Biochemist: The target is formate dehydrogenase from Gammaproteobacteria: MSSELDHLIKMINQIASNIAIGENDTVASEKVADHIRRFWAKSMKQQIISYVEQGGDQLQPAAIAAVRLLN

The starting antibody Fv is: VH: QVQLVQSGAEVKKPGASVKVSCKAFGYTFTNRGMHWVRQAPGQGLEWVGWINLGFDDTKYAQKFQGRVTMTRDTSISTAYMELSRLRSDDTAVYYCARLTTKRGVLAFEVWGQGTMVTVSS VL: DIQMTQSPSSVSASVGDRVTIACRASQDINNNLNWYQQRPGKAPQLLIYAASSLQSGVPSRFSGSGSGTDFTLTINSLQPEDFATYYCQQSIKSPSTFGGGTKLEIK

Modelled complex:
Amino acid sequence: MSSELDHLIKMINQIASNIAIGENDTVASEKVADHIRRFWAKSMKQQIISYVEQGGDQLQPAAIAAVRLLN
Amino acid sequence: QVQLVQSGAEVKKPGASVKVSCKAFGYTFTNRGMHWVRQAPGQGLEWVGWINLGFDDTKYAQKFQGRVTMTRDTSISTAYMELSRLRSDDTAVYYCARLTTKRGVLAFEVWGQGTMVTVSS
Amino acid sequence: DIQMTQSPSSVSASVGDRVTIACRASQDINNNLNWYQQRPGKAPQLLIYAASSLQSGVPSRFSGSGSGTDFTLTINSLQPEDFATYYCQQSIKSPSTFGGGTKLEIK
Repeated sequence: MSSELDHLIKMINQIASNIAIGENDTVASEKVADHIRRFWAKSMKQQIISYVEQGGDQLQPAAIAAVRLLN
Repeated sequence: QVQLVQSGAEVKKPGASVKVSCKAFGYTFTNRGMHWVRQAPGQGLEWVGWINLGFDDTKYAQKFQGRVTMTRDTSISTAYMELSRLRSDDTAVYYCARLTTKRGVLAFEVWGQGTMVTVSS
Repeated sequence: DIQMTQSPSSVSASVGDRVTIACRASQDINNNLNWYQQRPGKAPQLLIYAASSLQSGVPSRFSGSGSGTDFTLTINSLQPEDFATYYCQQSIKSPSTFGGGTKLEIK
């Protein structure tokens, strides 16, 4: 079964992997958070925030940290 | 063949701590998070918290914040929940539960058998 | 926190009956609703996830429906082994919360 949340999980992990090349986790998480603030719809941000609050399973560390930086 | 096996029942006095273990069998332990849910005698289910087993991140329900610690030992595929400063209303069966492997679905597919923790003077 | 309200709190029925259990969320949870069965002295077992998806190994007499705030678990052709307490659970927001349970008693 594929869902919007399933796609968001795949997307944020891909973003984290691409942005994190050569970066420490703090810088990677800040860059991922900036990407999400700039390019993700409000509903997408709300879904991923709620997912992290409920475990964030299958998310990379930089992705979890990035989501926690979102306002 | 997927199974979660918990440590045995505990009897504690108020003010003490208890540490419950949950050993995983039949799957790769770090691929899925571990949740803890408790059930007071004759009552419903109450979520306590989760631990992300891949990199040891945690979140606790607000009422347990400051009293609960969730940890893991990946070398023996075991998760732990420690609850401190126990009081009589902490008397409950404590379950570990693993989420389904389906991405984006937050349903508890596998449950341990439960650990009865009794707090009495 | 999202409040989950189950009704009825208990129901008594005969083998072969159709039983319906309701669950209401205090706010919109889309399809993020799971159902569990708990037999006396046992851990809960997952029956339904995502409101209507049947967990592997669960008999087809169980079904779930609803979205938003109103959800239903239906057991068609009740069997003796269905004697248990049933819980709904929302999984859209932390803390994840459960309904108060519905005890199904078989005559």

Structural biologist: Every structure and binding outcome here is computed, and none is measured.

Biochemist: Numbering sequentially along the heavy (HC) and light (LC) chains, does LC Ser94His improve binding over the start?

Structural biologist: No, predicted binding declines. LC Ser94, in CDR-L3, only grazes target Glu53 and Gln54. With histidine, the antibody cannot be placed confidently on the target, so there are no new contacts to explain the decline.

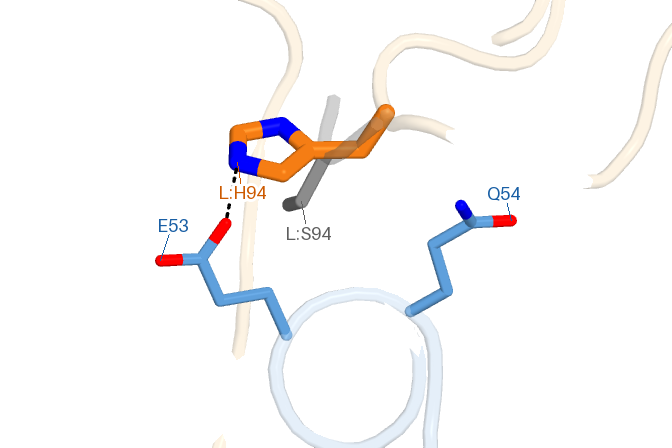
LC Ser94His is shown with the old side chain gray, the new one orange, and target Glu53 and Gln54 blue. Each close-up shows one of several predicted models, with close polar atoms joined by dashes; the description keeps to bonds found in a majority of the models.

Biochemist: What is the expected effect of HC Arg103Trp?

Structural biologist: It is expected to diminish binding. This CDR-H3 arginine lies against target Asp6, Ile9, Lys10 and Gln58 and forms a salt bridge with Asp6. The mutant has no reliable pose. Tryptophan would remove a possible repulsion from Lys10, but losing the bridge and accommodating a rigid ring probably cost more.

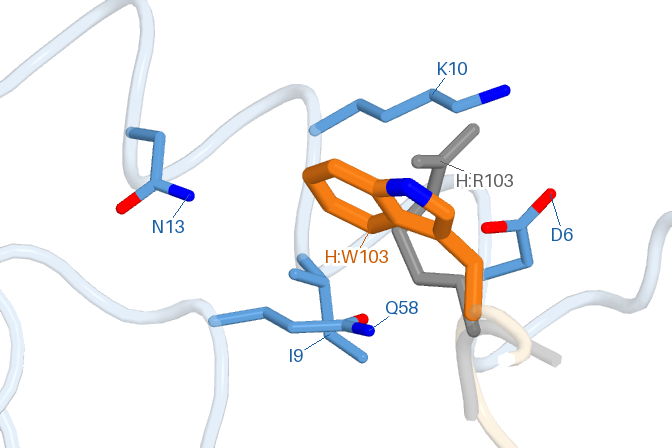
HC Arg103Trp appears with target Asp6, Ile9, Lys10, Asn13 and Gln58.

Biochemist: Summarise the consequence of HC Asp57Lys with HC Gly104Phe.

Structural biologist: Reduced binding is predicted. HC Asp57, in CDR-H2, pairs with target Arg68, while HC Gly104, in CDR-H3, lightly touches target Leu5, Ile9, Tyr51 and Gln58. No dependable pose emerges. Lysine could repel the arginine and phenylalanine could crowd the interface, but their effects cannot be separated.

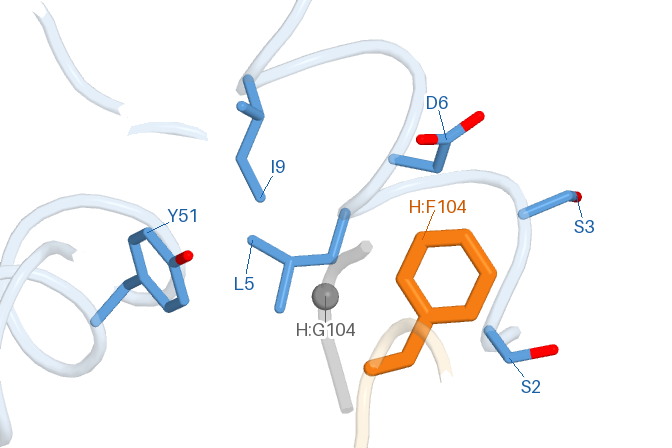
HC Gly104Phe appears with target residues including Leu5, Asp6, Ile9 and Tyr51.

Biochemist: How does HC Phe55Asp with LC Ser94Ala fare?

Structural biologist: It is predicted to fare about equally, so the start remains the best design so far. In CDR-H2, HC Phe55 rests on target Pro61 and Ile64, and aspartate trades that hydrophobic contact for a salt bridge with target Arg68. LC Ala94 sits against target Gln54 and gains a backbone hydrogen bond with target Ser50. Gains and losses may roughly cancel.

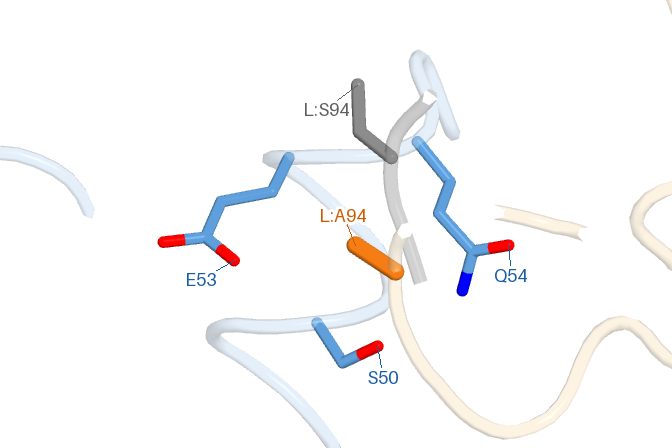
LC Ser94Ala is drawn with target Ser50, Glu53 and Gln54.

Biochemist: After HC Asn31Asp and LC Ser94Asp, does binding go down?

Structural biologist: Yes, it goes down in the prediction. HC Asn31, in CDR-H1, just brushes target Asp57, and LC Ser94 is near target Glu53. Both mutations would put a negative charge beside another, so repulsion is plausible, though the mutant's placement is too uncertain to show it.

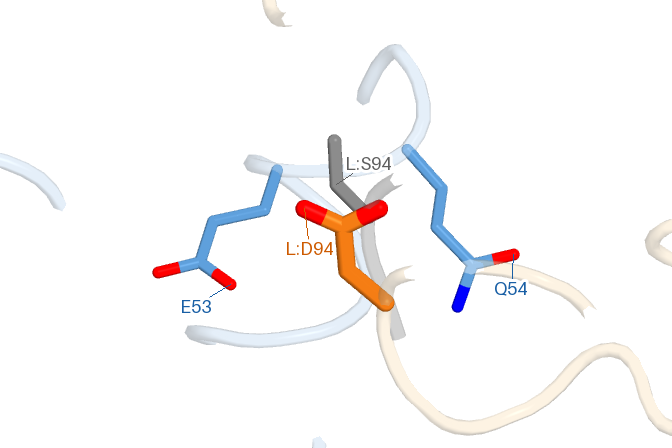
LC Ser94Asp is drawn with target Glu53 and Gln54.

Biochemist: Does HC Asp57Ser improve on the best design so far?

Structural biologist: No, modelled binding declines. Serine is short and neutral, so it cannot keep the salt bridge to target Arg68, and no trustworthy pose results. This single mutation suggests that the acid matters, which also fits the earlier lysine mutant.

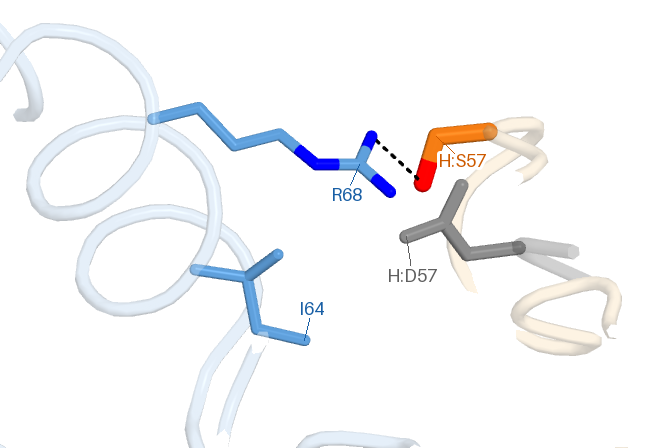
HC Asp57Ser is shown with target Ile64 and Arg68.

Biochemist: What should I expect from LC Ser91Gly with LC Ile92Pro?

Structural biologist: They are expected to diminish binding. In CDR-L3, LC Ser91 and Ile92 make backbone hydrogen bonds with target Gln54 and Ser50, respectively. Glycine loosens a backbone and proline restricts it, so either might disturb the loop shape those bonds need. Without a credible pose, that remains an inference.

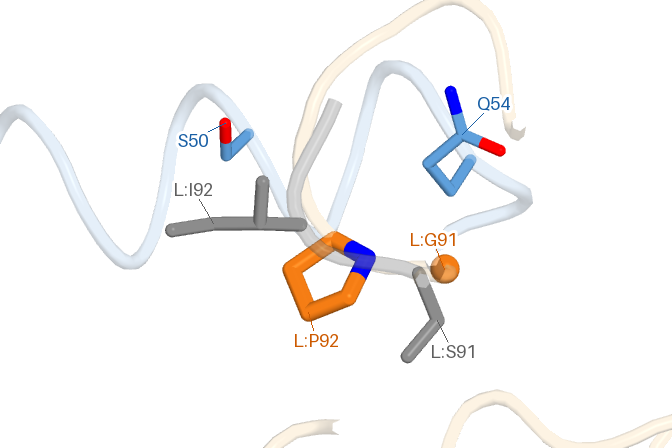
LC Ser91Gly and LC Ile92Pro appear with target Ser50 and Gln54.

Biochemist: Sum up HC Trp50Met with HC Leu106His.

Structural biologist: Predicted binding is reduced. HC Trp50, in CDR-H2, hydrogen-bonds to the backbone of target Glu53 and covers Gln54 and Gly55. HC Leu106, in CDR-H3, nestles against target Tyr51 and Gln54. Methionine lacks the ring and its hydrogen-bond donor, and histidine is more polar than leucine. Either could be responsible, and the mutant's contacts are unresolved.

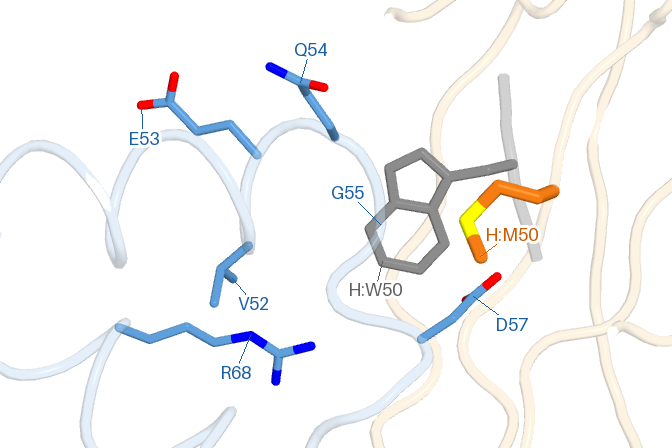
HC Trp50Met appears with target residues including Glu53, Gln54 and Gly55.

Biochemist: How does HC Gly33Tyr with LC Ser94His fare?

Structural biologist: It fares far better in the prediction and becomes the best design so far. HC Gly33, in CDR-H1, offers only a backbone hydrogen bond to target Asp57, whereas tyrosine lies against target Gly55 and Asp57. LC His94 now contacts target Glu53 and makes a backbone hydrogen bond with Ser50, although HC Phe55 loses its contact with target Ile64.

Since LC Ser94His alone is unfavorable, the tyrosine makes the difference between those two mutants, perhaps by filling space that glycine leaves empty. Whether histidine helps once tyrosine is present is untested.

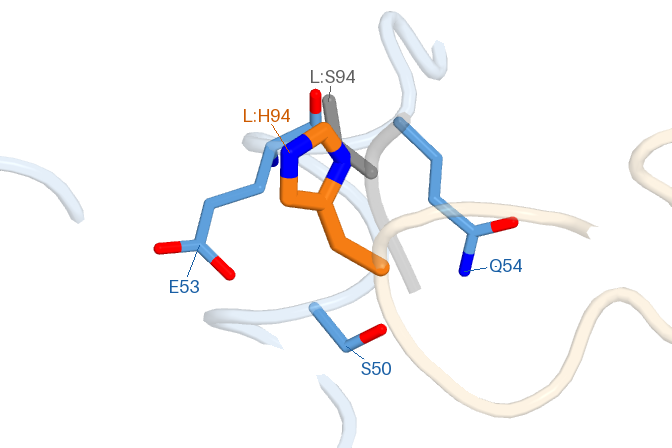
LC Ser94His is shown with target Ser50, Glu53 and Gln54.

Biochemist: Does binding go down when HC Trp50Asn is added to that design?

Structural biologist: Yes, computed binding goes down. Tryptophan bonds to the backbone of target Glu53 and rests on Gly55, while the smaller asparagine scarcely reaches that stretch. HC Arg32 also loses a salt bridge with target Asp57. HC Arg32 and Tyr33 gain backbone hydrogen bonds to that aspartate, and the arginine meets target Pro61, but these apparently do not compensate.

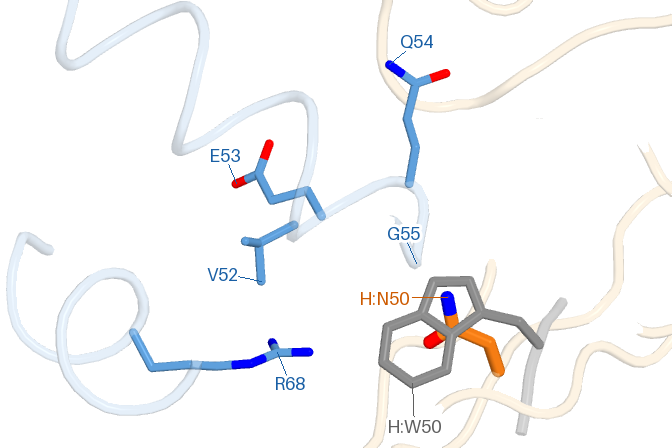
HC Trp50Asn is drawn with target Val52, Glu53, Gln54, Gly55 and Arg68.

Biochemist: Does HC Tyr33Ala improve binding over the best design so far?

Structural biologist: No, predicted binding declines, so tyrosine stays. Alanine still touches target Gly55 but replaces the packing against target Asp57 with a backbone hydrogen bond. HC Arg32 gains contact with target Gln58, and HC Asn52 bonds to the Gly55 backbone, while LC His94 loses its bond to target Ser50. The ring's broad surface seems worth more than these replacements.

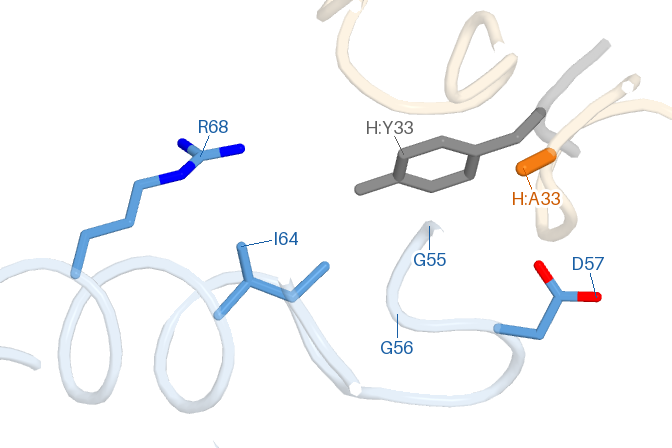
HC Tyr33Ala is drawn with target residues including Gly55, Gly56 and Asp57.

Biochemist: What is the expected effect of HC Asp56Gly with LC Ser91Thr?

Structural biologist: They are expected to enhance binding, and both carry forward. HC position 56, in CDR-H2, has no consistent target contact before or after. LC Thr91 keeps the backbone hydrogen bond to target Gln54, and LC His94 now settles against that glutamine too. Branched threonine might steady CDR-L3, or glycine might relax CDR-H2, but neither can be credited alone.

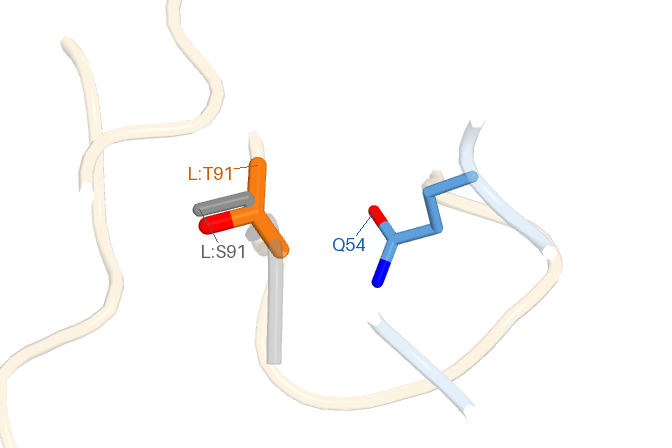
LC Ser91Thr appears with target Gln54.

Biochemist: Summarise the consequence of LC Thr91Leu with LC Ser96His.

Structural biologist: Greatly reduced binding is predicted. LC Thr91 has its backbone bond with target Gln54, which LC Ser96, also in CDR-L3, only skims. The mutant cannot be positioned reliably. Two larger side chains may overcrowd the space around that glutamine.

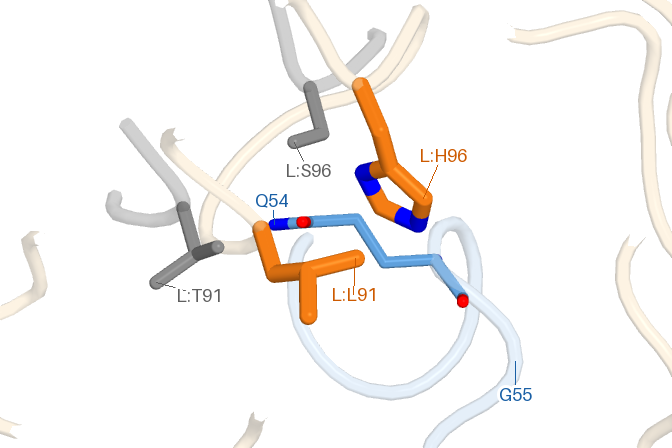
LC Thr91Leu and LC Ser96His are overlaid on the earlier design's pose, with target Gln54 and Gly55.

Biochemist: How does HC Arg32Lys with HC Leu106His fare against the best design so far?

Structural biologist: It is predicted to fare far worse. HC Arg32, in CDR-H1, forms a salt bridge with target Asp57, and HC Leu106 lies against target Tyr51 and Gln54. The mutant has no convincing pose. Lysine keeps the charge but changes the reach and bonding geometry. Both mutants carrying HC His106 do poorly, which casts suspicion on it without isolating it.

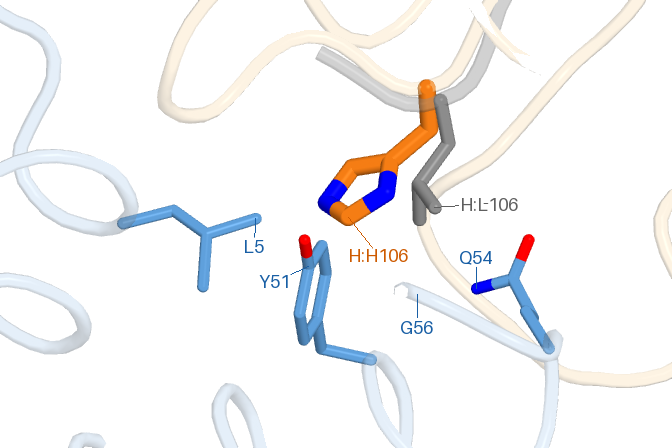
HC Leu106His is overlaid on the earlier design's pose, with target Leu5, Tyr51, Gln54 and Gly56.

Biochemist: After LC Ile92Phe, does binding go down?

Structural biologist: No, predicted binding goes up instead, and the mutation is kept. Both residues make the same backbone hydrogen bond with target Ser50, so the contacts do not explain the gain. The aromatic ring might support the loop's shape, but that is conjecture.

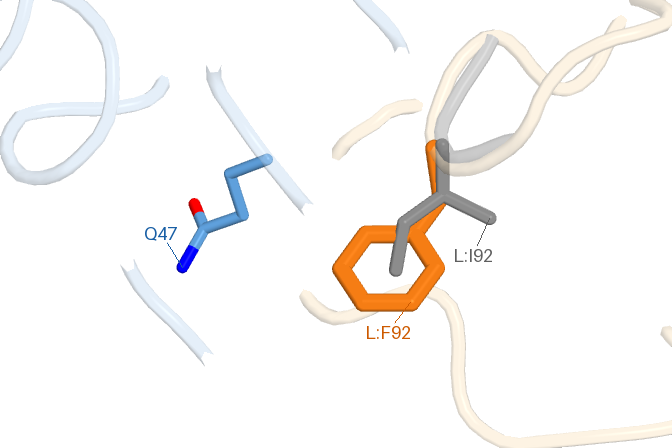
LC Ile92Phe is shown with target Gln47.

Biochemist: Which design is best overall?

Structural biologist: The one carrying HC Gly33Tyr and Asp56Gly with LC Ser91Thr, Ile92Phe and Ser94His. It is predicted to bind far better than the start, with moderate confidence in its interface: VH: QVQLVQSGAEVKKPGASVKVSCKAFGYTFTNRYMHWVRQAPGQGLEWVGWINLGFGDTKYAQKFQGRVTMTRDTSISTAYMELSRLRSDDTAVYYCARLTTKRGVLAFEVWGQGTMVTVSS VL: DIQMTQSPSSVSASVGDRVTIACRASQDINNNLNWYQQRPGKAPQLLIYAASSLQSGVPSRFSGSGSGTDFTLTINSLQPEDFATYYCQQTFKHPSTFGGGTKLEIK

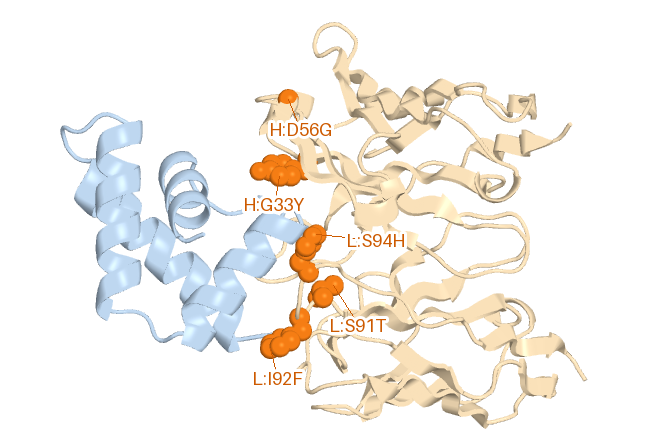
The final complex shows the target in pale blue, the binder in pale orange, and side chains that differ from the start as orange spheres.

Biochemist: What does this target want from a binder?

Structural biologist: The predictions favor close coverage of target Ser50 through Asp57, with large aromatics at HC 33 and 50 and probably a hydrophobic leucine at HC 106. Around that patch, they favor complementary charges: HC Arg32 with target Asp57, HC Asp57 with target Arg68, and HC Arg103 with target Asp6. CDR-L3 contributes backbone hydrogen bonds to target Ser50 and Gln54, with LC Thr91, Phe92 and His94 the best combination seen, though the histidine does well only alongside HC Tyr33.

They disfavor shrinking the two HC aromatics or removing the charges at HC 57 and 103. The paired mutants also suggest avoiding acids beside target Glu53 and Asp57, glycine and proline at LC 91 and 92, and extra bulk at LC 91 and 96, around target Gln54.